The starting design is a 126-residue nanobody modelled against 2-dehydro-3-deoxygalactonokinase from Paracoccaceae. The structures and mutation effects described here all come from computation: they are plausible predictions that no experiment has checked.

Target sequence: MENWLAGSADNAQLRLWHNGTHASEDIALQGAAPDDLMRTRMDRLGISRAVLAGPDGARRPLPCTAMDPQPAAQGLHLLPGLSQASTGEYATATEATTIAGVLKAQPRFDGAICLTGDTTLWAHISAQEVVSITRTGTGKLFHALYGAILPEIDAEFDHALSETLSRPERLMRLTATATSGAGLGALIGAELAAARPWWLGLQVLAFGPLARFVTHALQLQGTAVTEGASDAALLAGLQHAAG

Starting nanobody: QVQLQESGGGLVQAGGSLRLSCAASERIFRDYLIGWFRQGPGKEREFAAAIGSKGDKTYYADSVKGRFTISRDNDKNTVYLQMNSLKPDDTAVYYCAATSKWINSISDFEGAVQYWGQGTQVTVSS

Predicted complex (target, then binder):
């Protein structure tokens, strides 16, 4: 059994997994380059093979497969993100790797993958490729207005959701006085109005901290939607890339 | 570098007051949920209080409600825990903690903590 090291980095932290572990070790970057930290760790542990999904790096133009089809190599392999020239939008290497992990488990999936977080990435999947993407700012806006603690799904959530899904222009008025429940409902409804091409008439897989709200909203619209676990999907993508 | 630094612990008589401080890096202070946990002798660590990055939401354990007040000083990037009507049962090491992770309720805070302080001892004598 070959030892490998896998990492996922943003601008602040590097998350590390060792071969076969479920839990990550989280390391603050403090200005260090994630690939340098990975190489140092590889040297100290005697590990000759690693993959890293970093915040910076190459991007593969859409449409394309989520994972670069190149076989795993010795040394540190930097996983790419995805780019969409038509809109200037992109998926990070972590997001692309997460999508690859989802498609590893469901290789015939056709529909949309919705990765929620500080922003939400919508990706249209067809014929094992990512065809197009869009990104919404739902998480950023919610956090700015209400903080990190998420509300319950209740009648205020549902009412605000319905209002902005049908009339997204109502968002600005509703957020003026809304509690966090109604506020998130309004944001999700407006998001779904904007993201209609990614979910209308398609099946959806939703991931991340806001997935349960997107799922609830889509179920009310009669859309086939299933939640998945972000960390499990990311790890599956990293393991697939490591080979 | 130290991301969270506690101070203000010490010995106090029952019924007295003490103010703990948690100095945070600018990024953590601006963007993170910050709060306090405590661990008494022979006990598991437990949540005490937290305050959101916007300062408009505060959270308290039932055991401290009405006696402890959490607040922010934006000029000093510091979170305070004002502890009044102290009891011997409040004797503990108090830890500052912070997270930027999304959580569904304050009960999820401990599992989401990304940064812990080193702790400051509070001892309440009878």
């Amino acid at each position: 059994m070959e030892n490998w090291l896998a990492g996922s980095a943003d601008n602040a932290q590097l998350r590390l997994w060792h071969n076969g572990t479920h839990a990550s070790e989280d390391i603050a970057l403090q200005g260090a380059a994630p690939d340098d930290l990975m190489r140092t760790r590889m040297d100290r542990l005697g590990i000759s093979r690693a993959v890293l999904a970093g915040p910076d790096g190459a991007r593969r133009p859409l449409p394309c497969t989520a994972m670069d089809p190149q076989p795993a190599a010795q040394g540190l392999h930097l996983l790419p993100g995805l780019s969409q020239a038509s809109t200037g939008e992109y998926a990070t290497a972590t997001e692309a790797t997460t999508i690859a992990g989802v498609l590893k488990a469901q290789p015939r999936f056709d529909g949309a993958i919705c990765l929620t977080g500080d922003t939400t990435l919508w990706a249209h999947i067809s014929a094992q490729e990512v065809v197009s993407i869009t990104r919404t700012g739902t998480g950023k806006l919610f956090h700015a207005l209400y903080g990190a603690i998420l509300p319950e799904i209740d009648a205020e959530f549902d009412h605000a959701l319905s209002e902005t899904l049908s009339r997204p222009e109502r968002l600005m008025r509703l957020t003026a006085t809304a509690t966090s429940g109604a506020g998130l409902g309004a944001l999700i409804g407006a998001e779904l109005a904007a993201a209609r091409p990614w979910w209308l008439g398609l099946q959806v897989l939703a991931f991340g901290p806001l997935a349960r709200f997107v799922t609830h909203a889509l179920q009310l619209q009669g859309t086939a939607v299933t939640e998945g676990a972000s960390d499990a999907a990311l790890l599956a993508g990293l393991q697939h890339a490591a080979g | 570098q130290v991301q969270l630094q506690e101070s203000g612990g010490g010995l106090v008589q029952a019924g007295g007051s003490l103010r703990l401080s948690c100095a945070a890096s600018e990024r953590i202070f601006r963007d993170y949920l910050i709060g306090w946990f405590r661990q008494g002798p022979g006990k598991e660590r437990e949540f005490a209080a937290a305050i959101g990055s916007k300062g408009d939401k505060t959270y308290y354990a039932d055991s401290v409600k009405g006696r402890f007040t959490i607040s922010r000083d934006n000029d000093k990037n510091t979170v305070y825990l004002q502890m009044n009507s102290l009891k011997p049962d409040d004797t503990a090491v108090y830890y500052c903690a912070a997270t930027s992770k999304w959580i569904n309720s304050i009960s999820d805070f401990e599992g989401a903590v990304q940064y812990w302080g080193q702790g400051t001892q509070v001892t309440v004598s009878s």

Residues are numbered sequentially along each chain, without an antibody numbering scheme. The nanobody sits against a target helix and the loop that follows it, making most of its contacts through CDR3. Its W102 lies among the target's G139, F142, H143, A148, L150 and P209, and hydrogen bonds to D118. Next along the binder, I103 forms backbone-to-backbone hydrogen bonds with the target's A148 and L150 while resting against I149, and N104 hydrogen bonds to the target's R212. From CDR2, K54 meets the target's A144 and Y59 meets its I149.

Each variant is made from, and compared with, the current lead, which at first is this starting design. Mutations are always in the nanobody.

## Variant 1: I103→V

I103→V shortens the CDR3 residue that pairs its backbone with the target's A148 and L150 and leans on I149. Predicted affinity decreases, and the mutation is dropped.

The model cannot place this variant with confidence, so its contacts are uncertain. Valine can make the same backbone hydrogen bonds as isoleucine, which suggests that the missing carbon matters, perhaps for covering the hydrophobic I149.

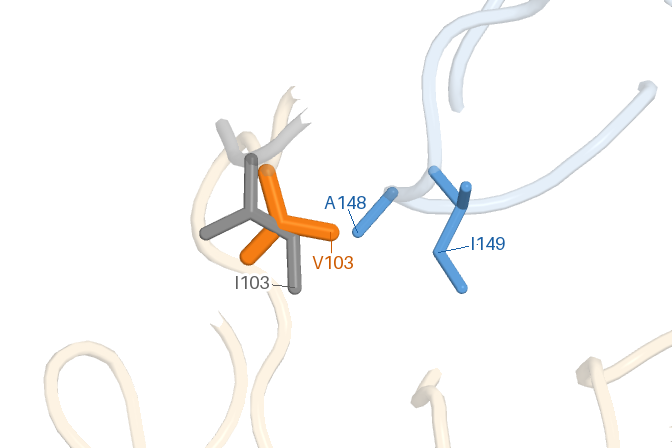
I103→V beside the target's A148 and I149, with the old side chain in gray, the new one in orange and target residues in blue. These views use one predicted model apiece and draw its polar contacts as dashes; the discussion ignores those that don't recur across predictions.

## Variant 2: Y59→H

In CDR2, Y59→H replaces the ring that rests on the target's I149 with a smaller, more polar one. The change is predicted to be tolerated, with no clear gain, so the lead keeps Y59.

H59 still lies against I149. A flat ring of either kind seems able to supply this contact.

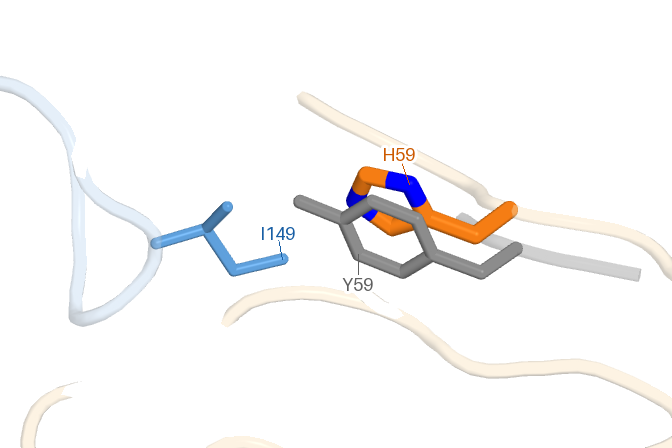
Y59→H next to the target's I149.

## Variant 3: W102→Y + N104→L

W102→Y + N104→L alters both the tryptophan nestled between the target's helix and loops and the asparagine that hydrogen bonds to R212. The modelled interaction gets much weaker, and neither mutation is kept.

No reliable pose emerges. Leucine's side chain cannot hydrogen bond to R212, and tyrosine may push a hydroxyl into largely nonpolar surroundings. Either could be responsible, and the pair does not separate them.

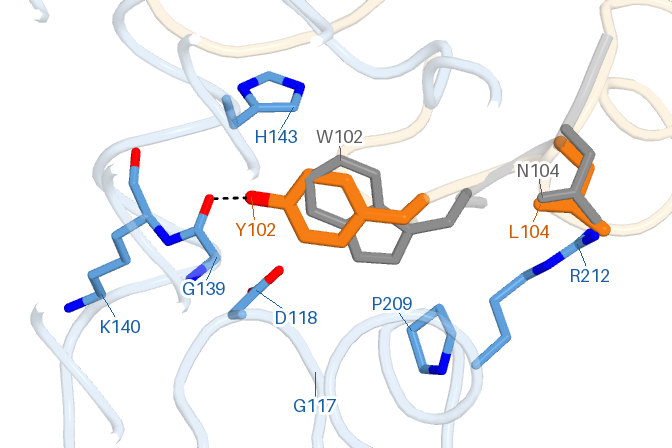
W102→Y + N104→L, with target residues including D118, H143, P209 and R212.

## Variant 4: W102→P

W102→P puts proline in place of the large ring that touches the target's F142, H143, L150 and their neighbours. This is predicted to be severely damaging, and the starting design remains the current lead.

The variant's position on the target is uncertain. Proline gives up most of tryptophan's surface and also restricts the backbone, which may distort CDR3 just where I103 pairs with the target loop.

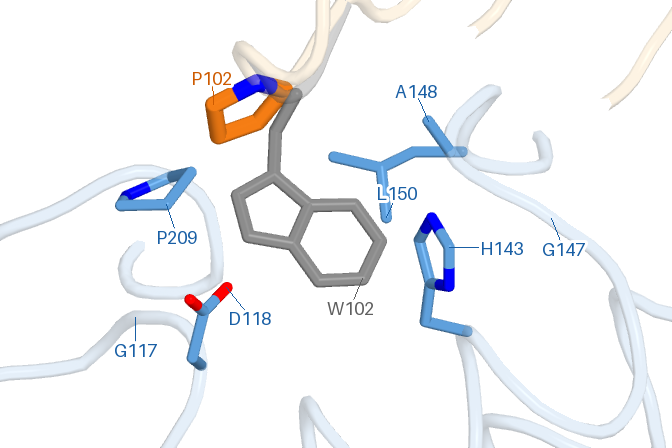
W102→P, with the variant laid onto the earlier design's pose, near target residues including D118, H143, A148 and L150.

## Variant 5: Y59→N + S105→G

Y59→N + S105→G trims two residues near the target's I149: Y59 rests against it, while S105 only grazes it. Predicted affinity is essentially unchanged, and the pair is not carried forward.

Both new residues make only faint contact with I149. Elsewhere, the binder's K57 gains a contact with the target's Y146, while K54 loses its contact with A144. The ring at position 59 therefore looks dispensable here, though the shift in CDR2 contacts may be compensating for it.

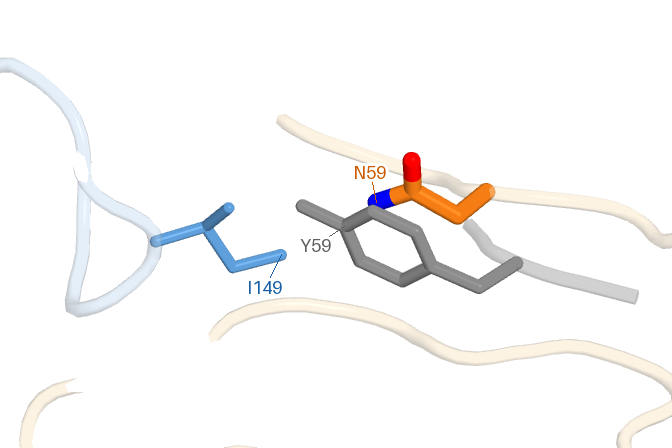
The Y59→N mutation of this pair, beside the target's I149.

## Variant 6: G55→E

G55→E adds an acidic side chain at a CDR2 position that has no steady contact with the target. It is predicted to strengthen binding, and this variant becomes the current lead.

E55 itself only brushes the target's L145 and Y146, but its neighbour K54 now lies against both, as well as A144. The benefit may be indirect. Replacing a flexible glycine could steady the loop, or the glutamate could help orient the lysine so that its hydrocarbon stem covers the end of the target helix.

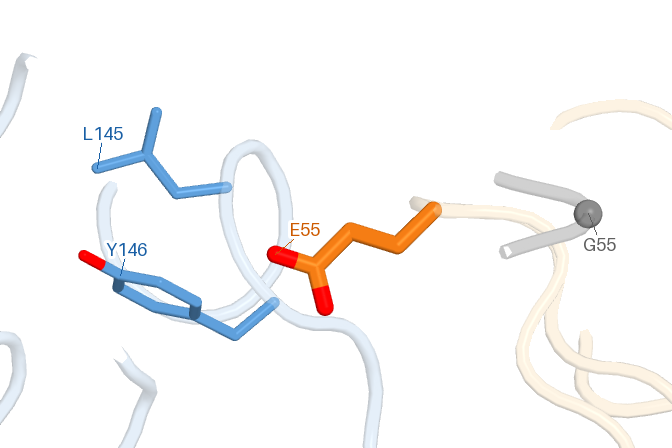
G55→E near the target's L145 and Y146, with the old binder laid onto the new pose.

## Variant 7: K54→R + S105→N

K54→R + S105→N changes the lysine that spans the target's A144, L145 and Y146, along with the serine at the edge of I149. The modelled interaction gets weaker, so the lead keeps K54 and S105.

R54 adds a hydrogen bond to the backbone of A144 and still touches A144 and L145, but loses Y146. N105 stays marginal to I149. The lost aromatic contact may outweigh the new hydrogen bond, although a cost from N105 cannot be excluded.

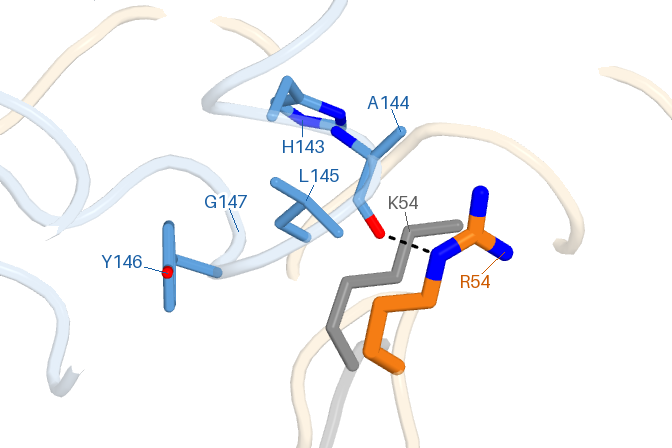
The K54→R mutation of this pair, beside the target's H143, A144, L145, Y146 and G147.

## Variant 8: Y59→F + W102→R

Y59→F + W102→R removes the hydroxyl from the ring on the target's I149 and puts a charge in place of the tryptophan. In the current lead, W102 retains its surrounding contacts, though not the hydrogen bond to D118. Predicted affinity decreases sharply, and both mutations are discarded.

The model finds no convincing placement. Since position 59 has accepted larger changes, arginine is the likelier cause: burying its charge near the target's F142, L150 and P209 would be costly, even with D118 close by. It is not tested alone, however.

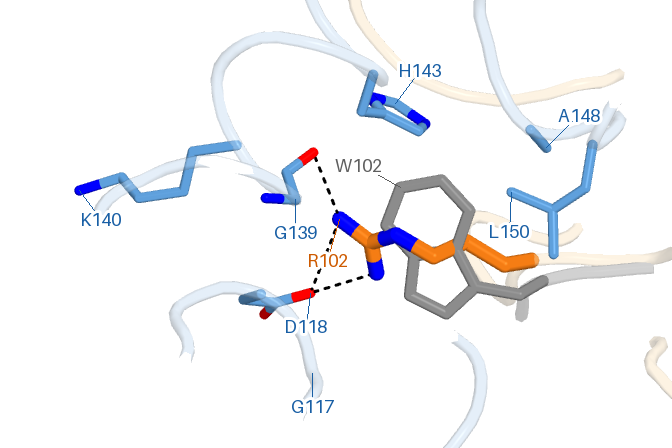
The W102→R mutation of this pair, among target residues including D118, K140, H143 and L150.

## Variant 9: W102→V

W102→V places a small, branched hydrophobic side chain where tryptophan touches the target's G139, F142, H143, A148, L150 and P209. Despite the size difference, it is predicted to be tolerated, with about the same affinity. W102 stays in the lead.

V102 loses F142 and A148, keeps the rest and reaches the target's L210. Other binder residues adjust: L33 meets A148, K101 meets D118, and K54 gains a hydrogen bond to the backbone of A144 while losing L145. This pocket apparently accepts a smaller nonpolar occupant, perhaps because the surrounding contacts make up the difference.

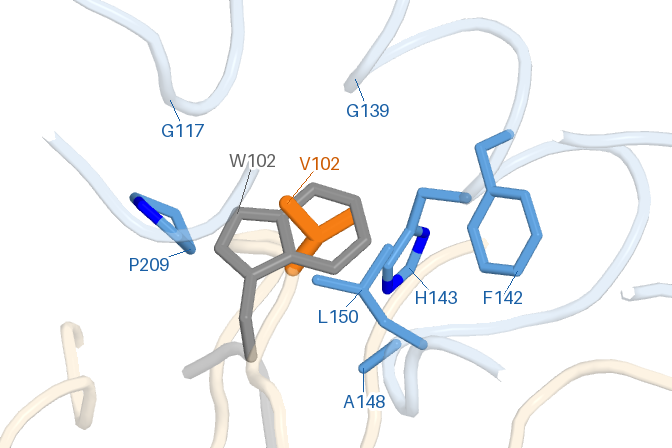
W102→V among target residues including G139, F142, H143, L150 and P209.

## Variant 10: W102→S

W102→S swaps the same pocket-filling tryptophan for a small polar residue. The mutation is predicted to weaken binding and is not kept.

Of the original contacts, S102 retains only the target's L150. The comparison with valine suggests that a small side chain needs enough nonpolar surface to engage the pocket walls, and serine offers too little.

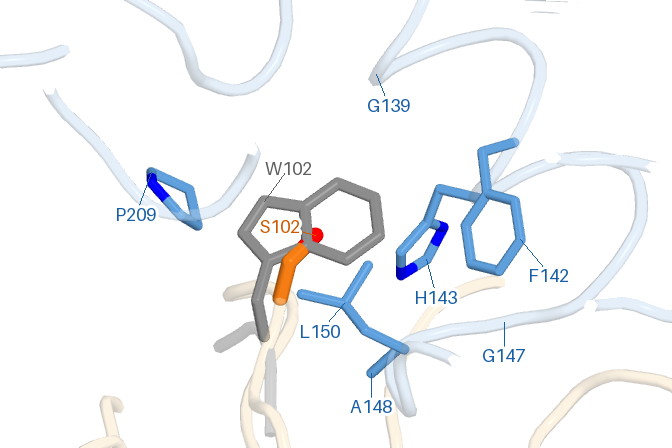
W102→S among target residues including F142, H143, A148, L150 and P209.

## Variant 11: S100→K + E110→L

S100→K + E110→L changes two CDR3 residues. S100 lightly touches the target's H143 and A148, and E110 has no steady target contact. Together they are predicted to be advantageous, and both join G55→E in the current lead.

The contacts do not explain the gain: K100 still only skims H143 and A148, and L110 makes no lasting contact. The pair could alter the shape of CDR3 or act through its more positive charge, but neither mutation can be credited individually.

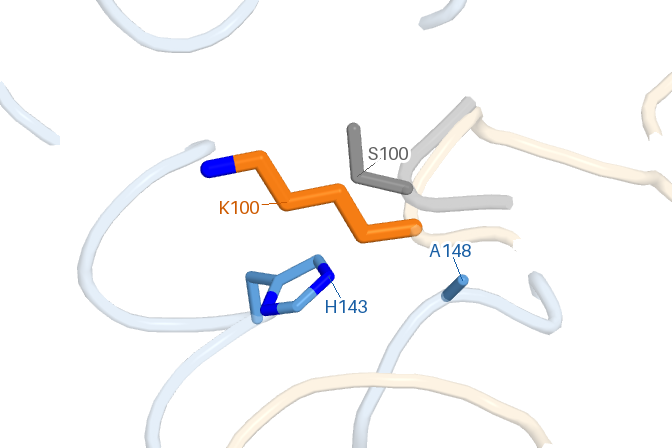
The S100→K mutation of this pair, near the target's H143 and A148.

## Variant 12: D31→R

D31→R reverses the charge of a CDR1 residue in glancing contact with the target's H143. Predicted affinity decreases, and D31 stays.

R31 makes the same faint contact, so the contacts offer no clear reason. The result does caution against reading the previous variant as a general preference for positive charge.

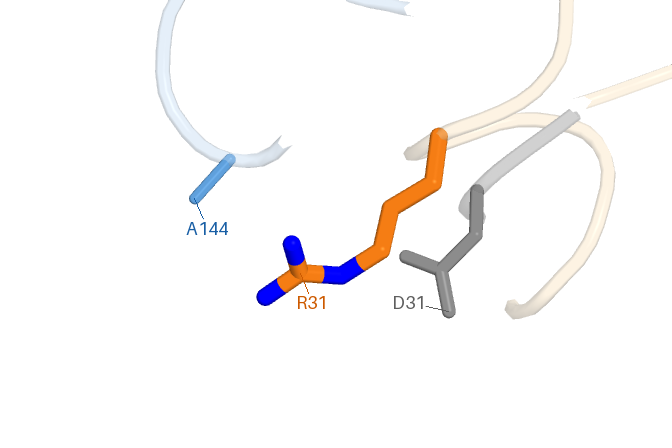
D31→R near the target's A144.

## Variant 13: S105→A

S105→A removes the hydroxyl from the serine on the fringe of the target's I149. The modelled interaction holds steady, and the current lead is unchanged.

A105 grazes I149 just as serine does. The hydroxyl seems to contribute little, consistent with glycine being accepted here alongside Y59→N.

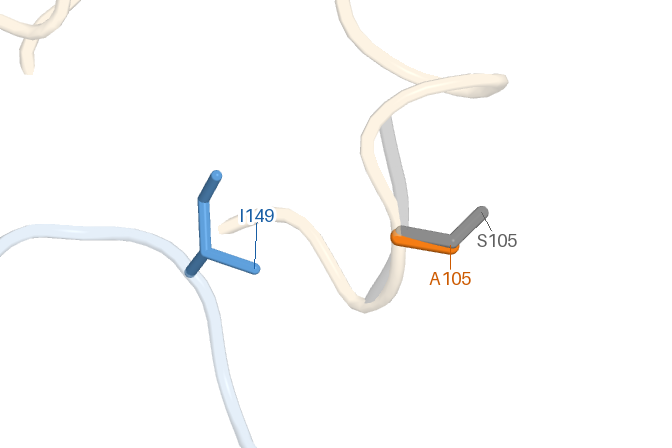
S105→A beside the target's I149.

## Variant 14: N104→K

N104→K substitutes a long, positively charged side chain for the asparagine that hydrogen bonds to the target's R212. The change is predicted to be damaging, so N104 is retained.

K104 loses that bond and makes only light contact with I149, L150 and R212. Asparagine's side-chain oxygen can accept a hydrogen bond from arginine, whereas lysine's amine cannot and brings a like charge close. Here the position is changed alone, which supports a preference for an acceptor.

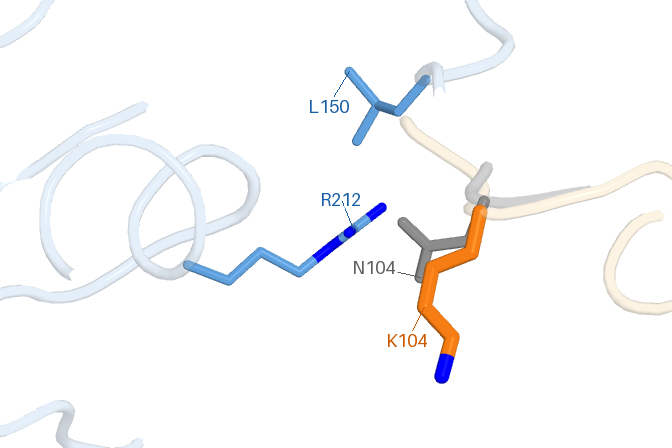
N104→K near the target's L150 and R212.

## Variant 15: W102→F

W102→F puts a smaller, wholly nonpolar ring in the pocket lined by the target's G139, F142, H143, A148, L150 and P209. Predicted affinity increases, and the mutation enters the lead.

F102 keeps all of those contacts. Phenylalanine may fit the space more comfortably than tryptophan while reaching walls that valine misses. It also has no ring NH needing a partner, which could help now that the bond to D118 is absent. Tyrosine differs only by a hydroxyl, but its earlier pairing with N104→L prevents a direct comparison.

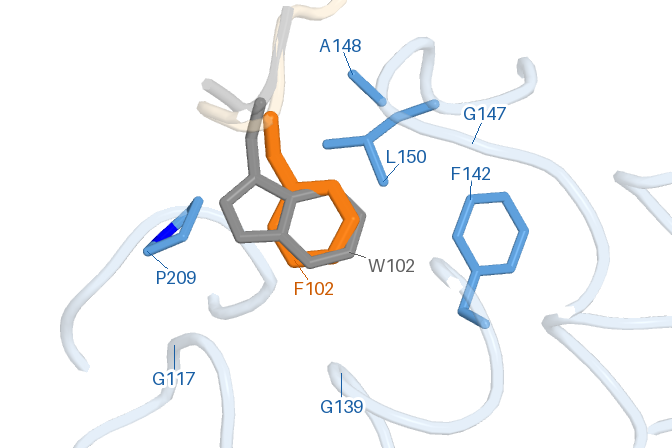
W102→F among target residues including G139, F142, A148, L150 and P209.

## The final design

The best design carries G55→E + S100→K + W102→F + E110→L, and its predicted affinity is much higher than that of the starting nanobody.

Final nanobody: QVQLQESGGGLVQAGGSLRLSCAASERIFRDYLIGWFRQGPGKEREFAAAIGSKEDKTYYADSVKGRFTISRDNDKNTVYLQMNSLKPDDTAVYYCAATKKFINSISDFLGAVQYWGQGTQVTVSS

Its interface is modelled with confidence. Alongside the contacts of K54, Y59, F102, I103 and N104, the binder's L33 now rests on the target's I149, and K100 lies against the target's H143 with a backbone hydrogen bond to it.

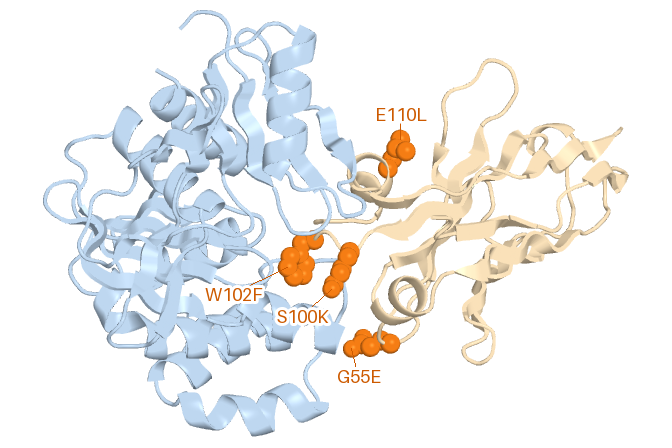
The whole final complex, with the target in pale blue, the binder in pale orange and the side chains that differ from the start as orange spheres.

## What this target wants

The predictions favor an interface centred on binder positions 102 to 104. Position 102 needs a hydrophobic side chain for the pocket around the target's F142, H143, L150 and P209. Phenylalanine does best, while tryptophan and valine are workable. Position 103 pairs its backbone with the target's A148 and L150 and prefers isoleucine to valine beside I149. Position 104 appears to need a hydrogen-bond acceptor such as asparagine facing the target's R212.

Around that core, the model favors K54 across the target's A144, L145 and Y146, with E55 beside it, and K100 together with L110. Positions 59 and 105 are more forgiving, accepting histidine and alanine respectively.

The changes to avoid, on these predictions, are proline or serine at 102, valine at 103, lysine at 104 and arginine at 31. Arginine at 102 or 54, tyrosine at 102 and leucine at 104 are also suspect, though each is seen only alongside another mutation.